# Tuning a nanobody against a Streptomyces carrier domain

The target is a carrier domain-containing protein from Streptomyces.

Target sequence: MNTESVVNGNELEIAAMLEAAISADLELPDGQRVDWHMTFVELGLDSAAVVAVSGVAGERLGLEVPPEWLFDHPTIHDLARFLARKTSPEDDRV

Starting nanobody, numbered sequentially along the chain: EVQLVESGGGLVQAGGSLRLSCVASGITLSGSIVAWYRQPPGNERDWVATINNKHINYADSVKGRFTVSRDNAKNTLYLQMNSLEPEDTATYYCWDNRNRIWGQGTLVTVSS

The two are predicted to dock like this:
Amino acid sequence: MNTESVVNGNELEIAAMLEAAISADLELPDGQRVDWHMTFVELGLDSAAVVAVSGVAGERLGLEVPPEWLFDHPTIHDLARFLARKTSPEDDRV
Amino acid sequence: EVQLVESGGGLVQAGGSLRLSCVASGITLSGSIVAWYRQPPGNERDWVATINNKHINYADSVKGRFTVSRDNAKNTLYLQMNSLEPEDTATYYCWDNRNRIWGQGTLVTVSS
């Protein structure tokens, strides 16, 4: 495994990264969790926040993450699962 | 001890108005993601509105009729419901994302 900054291939690590990005965008207090099963709309994200979170995700994962994917996979849980497949080093996920 | 208590529900004629309250104790609602949901009889719980530090979002079905507000001094979330229709009949719940808790709900019945 690479260093502590590796965020690809692991669904739970990706979910935590998305949670942190949303928490930062919404300026939530330290330690406040973001529910992984509420939709981004239900969490109160607007269009600008969706673009910002997609940008953070793309930067951390080293791939292009279009904002449209946040609408297609509209929760942290669904999006993290989708992104984990995109960053998997093999066709057969481990 | 963390608790959310909704109140203000009741029976109202179509076209009428109600104001719901959600009083929090043991937590501070400011700085949290707080939402209203509703559960129509025999149906799943539906999202109504959310307020967080940056934004207030509404479900399309309630935009222009419902208004969320928060009184931080009273640690209370409000839902002002205007132009009520029979399809708004539901038990209304307050949700706090930080503590992952629901209130007990308050019943709103809108008659024809």

All structures and binding effects here are computed predictions, not experimental findings.

## Mutant 1

Q: How does p.Ser32Thr + p.Ile33Phe + p.Asn57Ala in the nanobody change binding?

A: It sharply erodes predicted binding. In the parent, Ile33 rests against target Leu26, Leu28 and Leu43, Asn57 hydrogen-bonds to the backbone of target Val41 and Leu45, and Ser32 only grazes target Gln32. Phenylalanine may crowd the leucines, and alanine cannot make those bonds, but the mutant has no reliable pose to show what matters most.

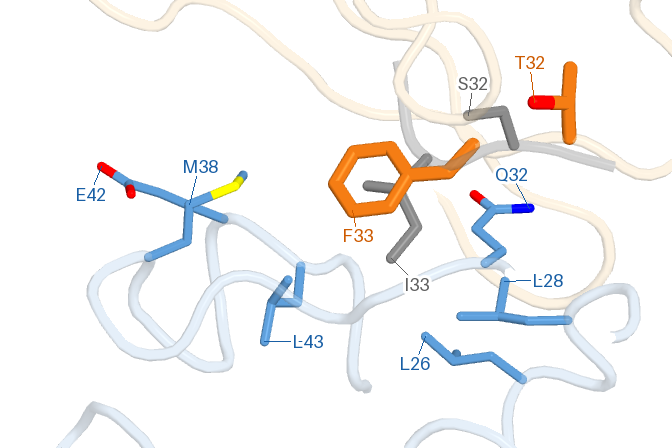
The p.Ile33Phe + p.Ser32Thr sites, with old side chains gray, new ones orange, and target residues including Leu26, Leu28 and Leu43 blue. Throughout, dashed lines are the polar contacts of just the one model drawn; the text follows the consensus of the predictions, so the two can differ.

## Mutant 2

Q: Does p.Ser32Pro + p.His55Phe strengthen or weaken the complex?

A: It weakens the modelled complex greatly, leaving the pose uncertain. Phenylalanine cannot replace the hydrogen bond from binder His55 to target Asp46, and proline may distort the first binding loop, CDR1.

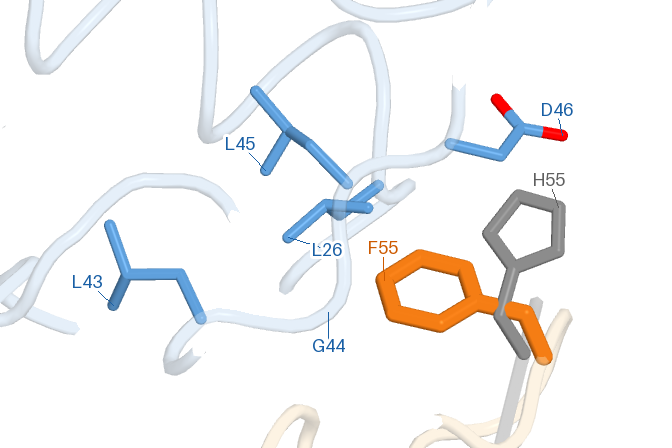
Here p.His55Phe is overlaid on the parent's pose near target Gly44 and Asp46.

## Mutant 3

Q: Is the p.His55Asn mutant a weaker or stronger partner?

A: Stronger, the prediction says, and it becomes the parent. Binder Asn55 still leans on target Asp46, but its hydrogen bond goes to the backbone of target Gly44. The small amide may fit this spot better than the ring.

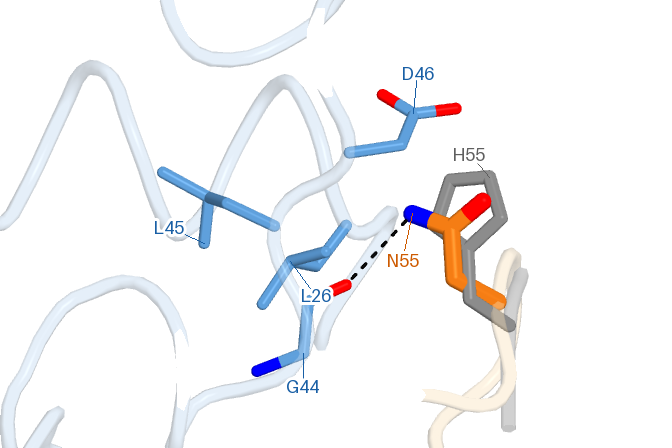
A view of p.His55Asn beside target Gly44, Leu45 and Asp46.

## Mutant 4

Q: Is p.Asn55Pro + p.Trp95His + p.Asn97Gln better, worse or a tie?

A: Far worse, as modelled. Binder Pro55 has no lasting contact, and His95 only brushes target Met38, where tryptophan packed. Binder Ile33 and Asn57 also lose contacts. These losses seem to outweigh the new packing by binder Gln97 and Thr50, though no single substitution can be blamed.

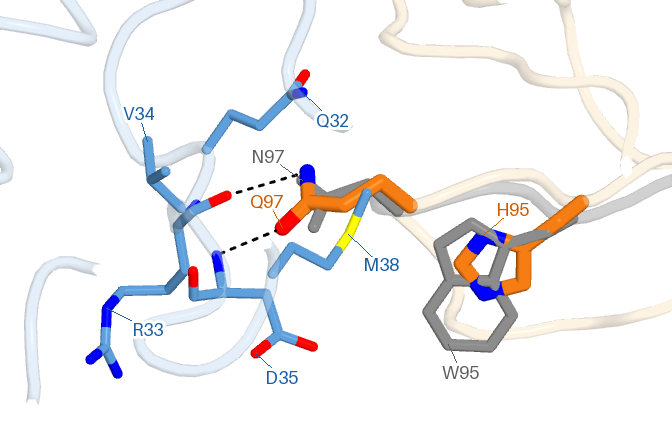
The p.Asn97Gln + p.Trp95His sites with target Arg33, Asp35 and Met38.

## Mutant 5

Q: What does p.Gly31His + p.Thr50Asp + p.Trp95Phe do to binding?

A: Predicted binding falls steeply, and no dependable pose emerges. Binder Thr50 touches target Glu42 and hydrogen-bonds to its backbone, so aspartate could bring like charges together. Adding bulk at binder Gly31 or shrinking the ring on target Met38 may also hurt.

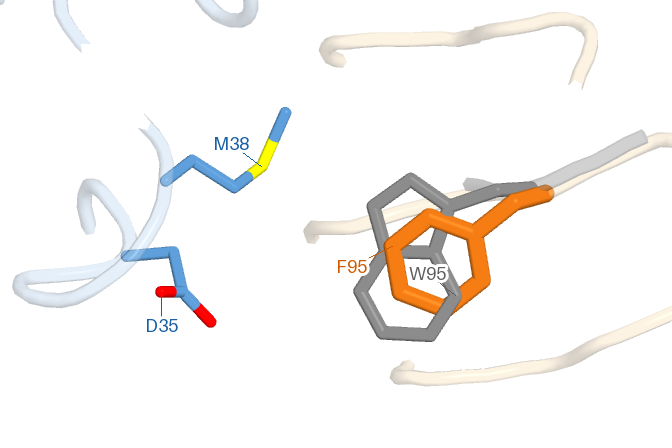
An overlay of p.Trp95Phe on the parent's pose, with target Asp35 and Met38.

## Mutant 6

Q: Does p.Gly31Met + p.Ile33Gln + p.Arg98Tyr tighten or loosen the complex?

A: It is predicted to loosen it severely. Glutamine puts a polar group where binder Ile33 meets the target's leucines, while the other substitutions alter residues touching target Gln32. With the pose unresolved, these causes remain guesses.

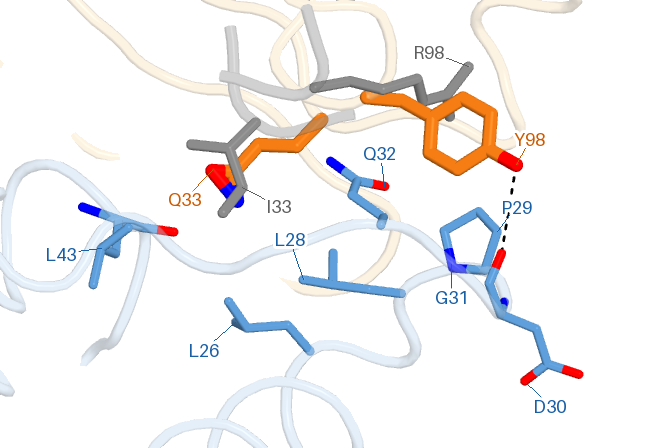
The p.Ile33Gln + p.Arg98Tyr sites near target Leu26, Leu28, Gln32 and Leu43.

## Mutant 7

Q: Does p.Asn57Gln make a weaker or stronger partner?

A: Weaker, it appears from the model. Binder Gln57 keeps the packing on target Gly44 and the hydrogen bond to the backbone of target Leu45, but loses the bond to target Val41. The longer side chain probably leaves the amide unable to bridge them.

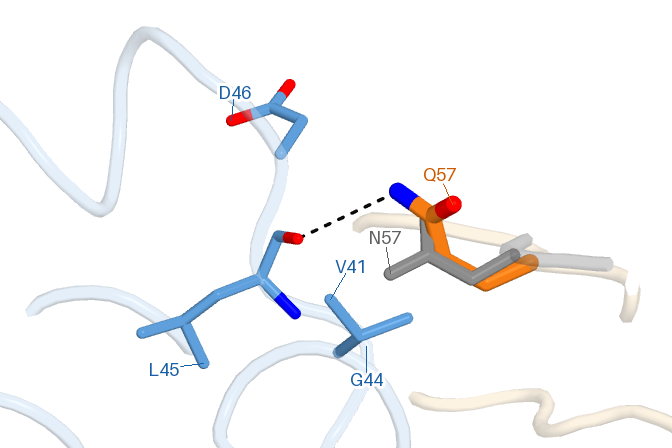
A view of p.Asn57Gln with target Val41, Gly44 and Leu45.

## Mutant 8

Q: Better, worse or tie: which fits p.Asn53Phe + p.Asn55Gln?

A: Worse, by a wide predicted margin. Binder Phe53 trades a hydrogen bond to the backbone of target Glu27 for packing on target Leu28, Pro29 and Gln32. Binder Gln55 still bonds to target Gly44 but leaves target Asp46. Binder Ile33 and Asn57 lose contacts too, suggesting a wider shift in fit.

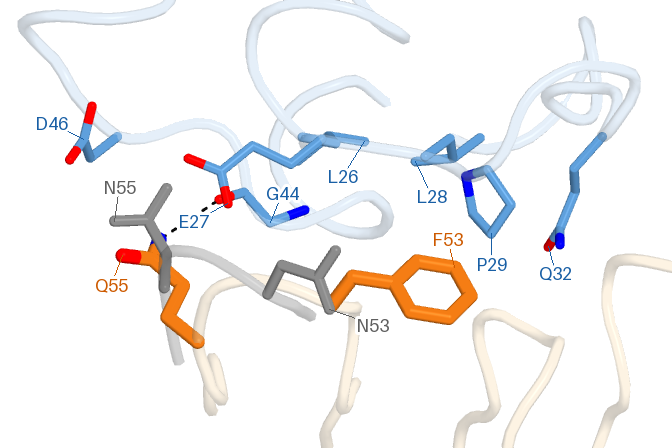
The p.Asn53Phe + p.Asn55Gln sites with target Glu27, Pro29, Gly44 and Asp46.

## Mutant 9

Q: How does p.Asn57Leu affect binding?

A: It badly erodes computed binding. Leucine sits against target Val41 and Gly44, but its side chain cannot hydrogen-bond. Glutamine keeps part of the bonding and costs less, so the bonds to the target backbone seem to be what counts here.

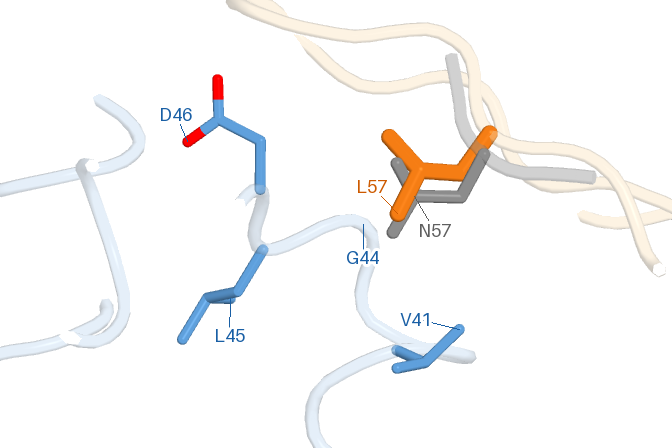
A close-up of p.Asn57Leu beside target Val41, Gly44 and Leu45.

## Mutant 10

Q: Does p.Asn52Asp + p.Asn55Val strengthen or weaken the complex?

A: It greatly weakens the predicted complex, which lacks a trustworthy pose. The parent's Asn52 and Asn55 bond to the backbone of target Leu43 and Gly44, respectively. Neither new side chain can donate a hydrogen bond, which may explain the loss.

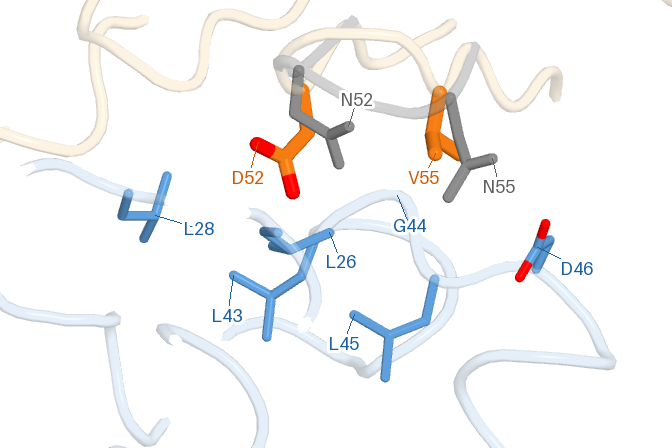
Here p.Asn52Asp + p.Asn55Val is placed on the parent's pose near target Leu43, Gly44 and Asp46.

## Mutant 11

Q: Is the p.Asn97Lys mutant a weaker or stronger partner?

A: Much weaker, by prediction, with no settled pose. Binder Asn97 hydrogen-bonds to the backbone of target Arg33 and Asp35. An amide both donates and accepts such bonds, whereas lysine only donates, and its charge may sit poorly near target Arg33.

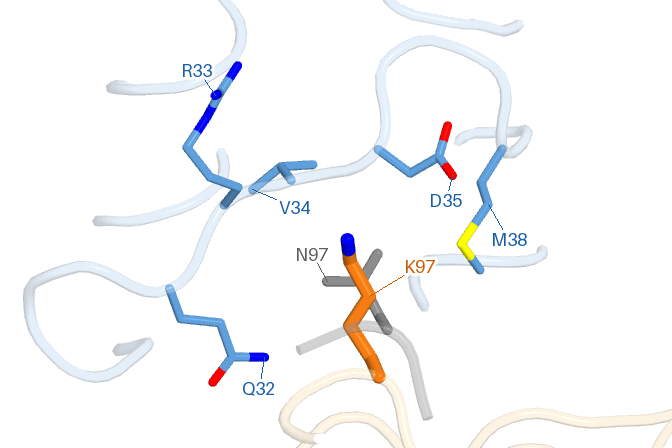
A view of p.Asn97Lys with target Arg33, Val34 and Asp35.

## Mutant 12

Q: Does p.Ser30Glu + p.Asn97Gln rate as better, worse or a tie?

A: Better in the model, and both substitutions pass into the parent. Binder Gln97 keeps the backbone bonds and adds packing on target Val34, Asp35 and Met38. Target Gln32 now hydrogen-bonds to binder Arg98 instead of binder Gly31. Binder Glu30 makes no stable contact, so Gln97 is the likelier contributor, though it is not tested alone.

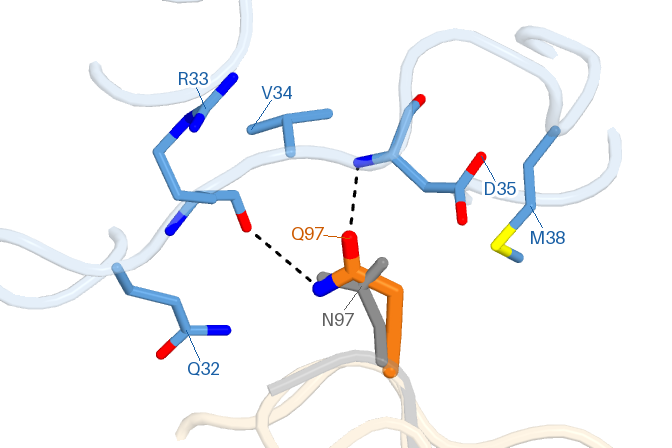
A close-up of p.Asn97Gln beside target Arg33, Val34, Asp35 and Met38.

## Mutant 13

Q: How does p.Thr50Val + p.Lys54Tyr + p.Asn57Asp change binding?

A: Expected binding drops heavily, and the pose is unclear. Valine lacks the hydroxyl of binder Thr50, tyrosine cannot keep the salt bridge from binder Lys54 to target Asp25, and aspartate removes the hydrogen-bond donor of binder Asn57. Any of these could be responsible.

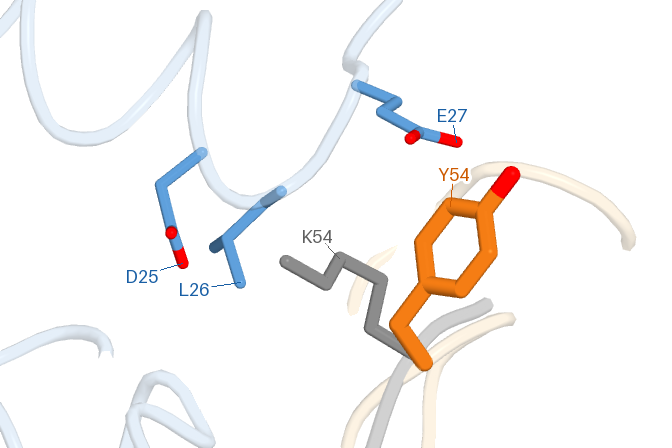
An overlay of p.Lys54Tyr on the parent's pose, with target Asp25, Leu26 and Glu27.

## Mutant 14

Q: Does p.Asn55Phe + p.Gln97Lys strengthen or weaken the complex?

A: It weakens the computed complex drastically, giving no convincing pose. Both substitutions remove amides that bond to the target backbone. Lysine at binder position 97 is damaging alone in mutant 11, so phenylalanine's share is unclear.

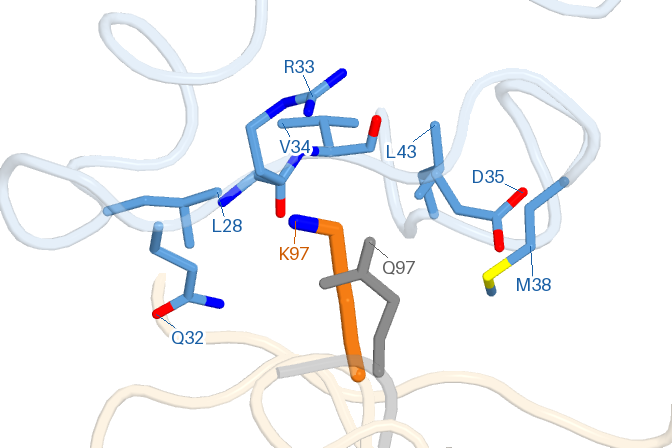
Here p.Gln97Lys is superimposed on the parent's pose near target Arg33, Asp35 and Met38.

## Mutant 15

Q: Does p.Gly31Phe + p.Arg98Gln give a weaker or stronger partner?

A: Far weaker, the model suggests, and it cannot be placed reliably. Binder Gly31 skims target Leu28, Pro29 and Gln32, perhaps leaving no room for a ring. Replacing binder Arg98 may also cost its hold on target Gln32.

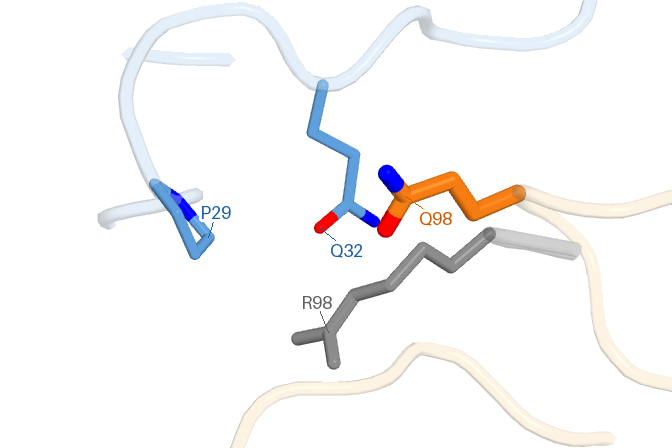
An overlay of p.Arg98Gln on the parent's pose, beside target Pro29 and Gln32.

## Mutant 16

Q: Is p.Lys54Arg + p.Asn55Arg + p.Ile56Thr better, worse or a tie?

A: Better, as predicted, and all three substitutions join the parent. Binder Arg55 keeps the bond to the backbone of target Gly44 and adds salt bridges to target Asp25 and Asp46. Binder Arg54 repeats lysine's contacts, while Thr56 has no consistent contact. Elsewhere, binder Gly31 regains its bond to target Gln32, and binder Asn57 stops packing on target Gly44. The new charge pairs plausibly explain the gain, although the substitutions are not separated.

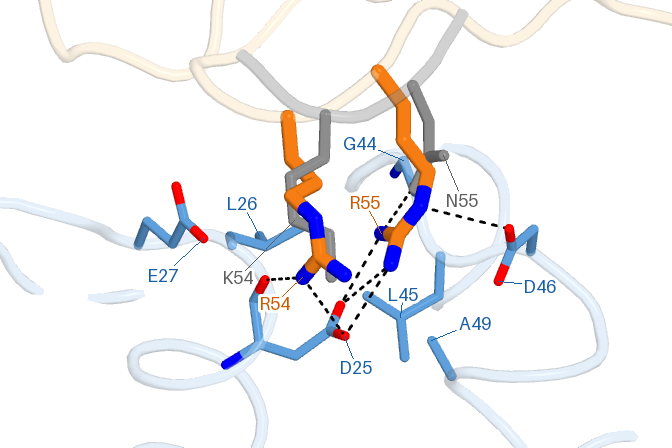
The p.Lys54Arg + p.Asn55Arg sites with target Asp25, Glu27, Gly44 and Asp46.

## Mutant 17

Q: What does p.Arg55Tyr do to binding?

A: It sharply erodes predicted binding, leaving no credible pose. Tyrosine cannot form salt bridges with target Asp25 and Asp46. Neutral asparagine is tolerated here, so the bulky, rigid ring probably matters as well as the lost charge.

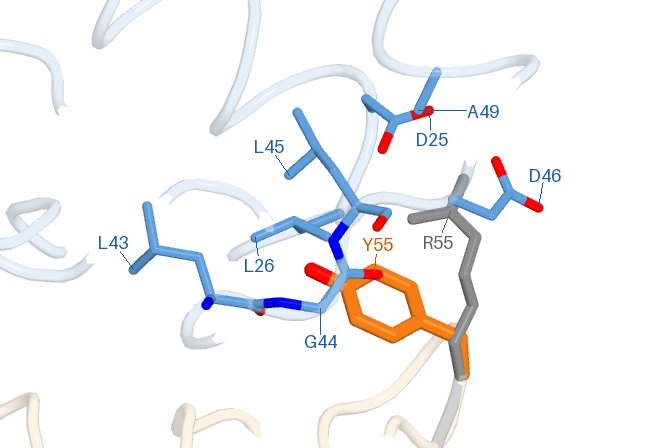
Here p.Arg55Tyr is overlaid on the parent's pose near target Asp25, Gly44 and Asp46.

## The best design

Mutant 16 is the best overall and is predicted to bind far better than the starting nanobody. It carries p.Ser30Glu + p.Lys54Arg + p.His55Arg + p.Ile56Thr + p.Asn97Gln, and its interface is modelled with confidence.

Final sequence: EVQLVESGGGLVQAGGSLRLSCVASGITLEGSIVAWYRQPPGNERDWVATINNRRTNYADSVKGRFTVSRDNAKNTLYLQMNSLEPEDTATYYCWDQRNRIWGQGTLVTVSS

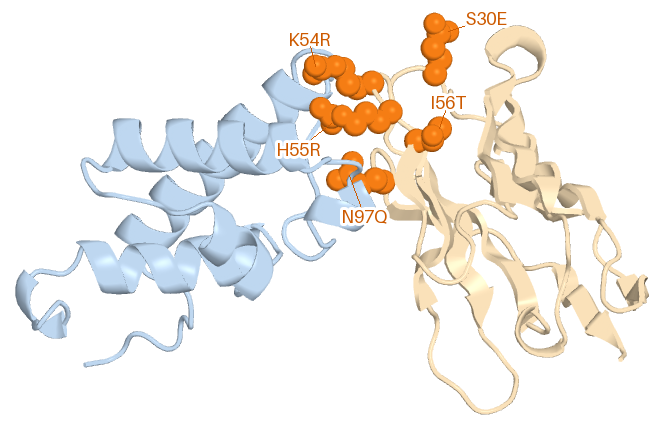
The final complex, with the target pale blue, the binder pale orange and side chains that differ from the start as orange spheres.

## What this target wants from a binder

The predictions favor side chains that hydrogen-bond to the target's exposed backbone. The clearest cases are binder Asn57, whose length and amide both seem to matter, and an amide at binder position 97, where glutamine adds packing. Binder Thr50, Asn52 and Asn53 make similar bonds, though they are only changed alongside other residues.

They also favor long, positive side chains at binder positions 54 and 55, facing target Asp25 and Asp46. Nonpolar packing comes from binder Ile33 on the target's leucines, Trp95 on target Met38, and framework Trp47 on target Val41 and Glu42. Binder Gly31 and Arg98 hold target Gln32.

Single substitutions argue against glutamine or leucine at binder position 57, lysine at 97 and tyrosine at 55. Bulk at 31, proline in the binding loops and aspartate at 50, 52 or 57 also look unfavorable in the models, but that evidence comes only from combined substitutions.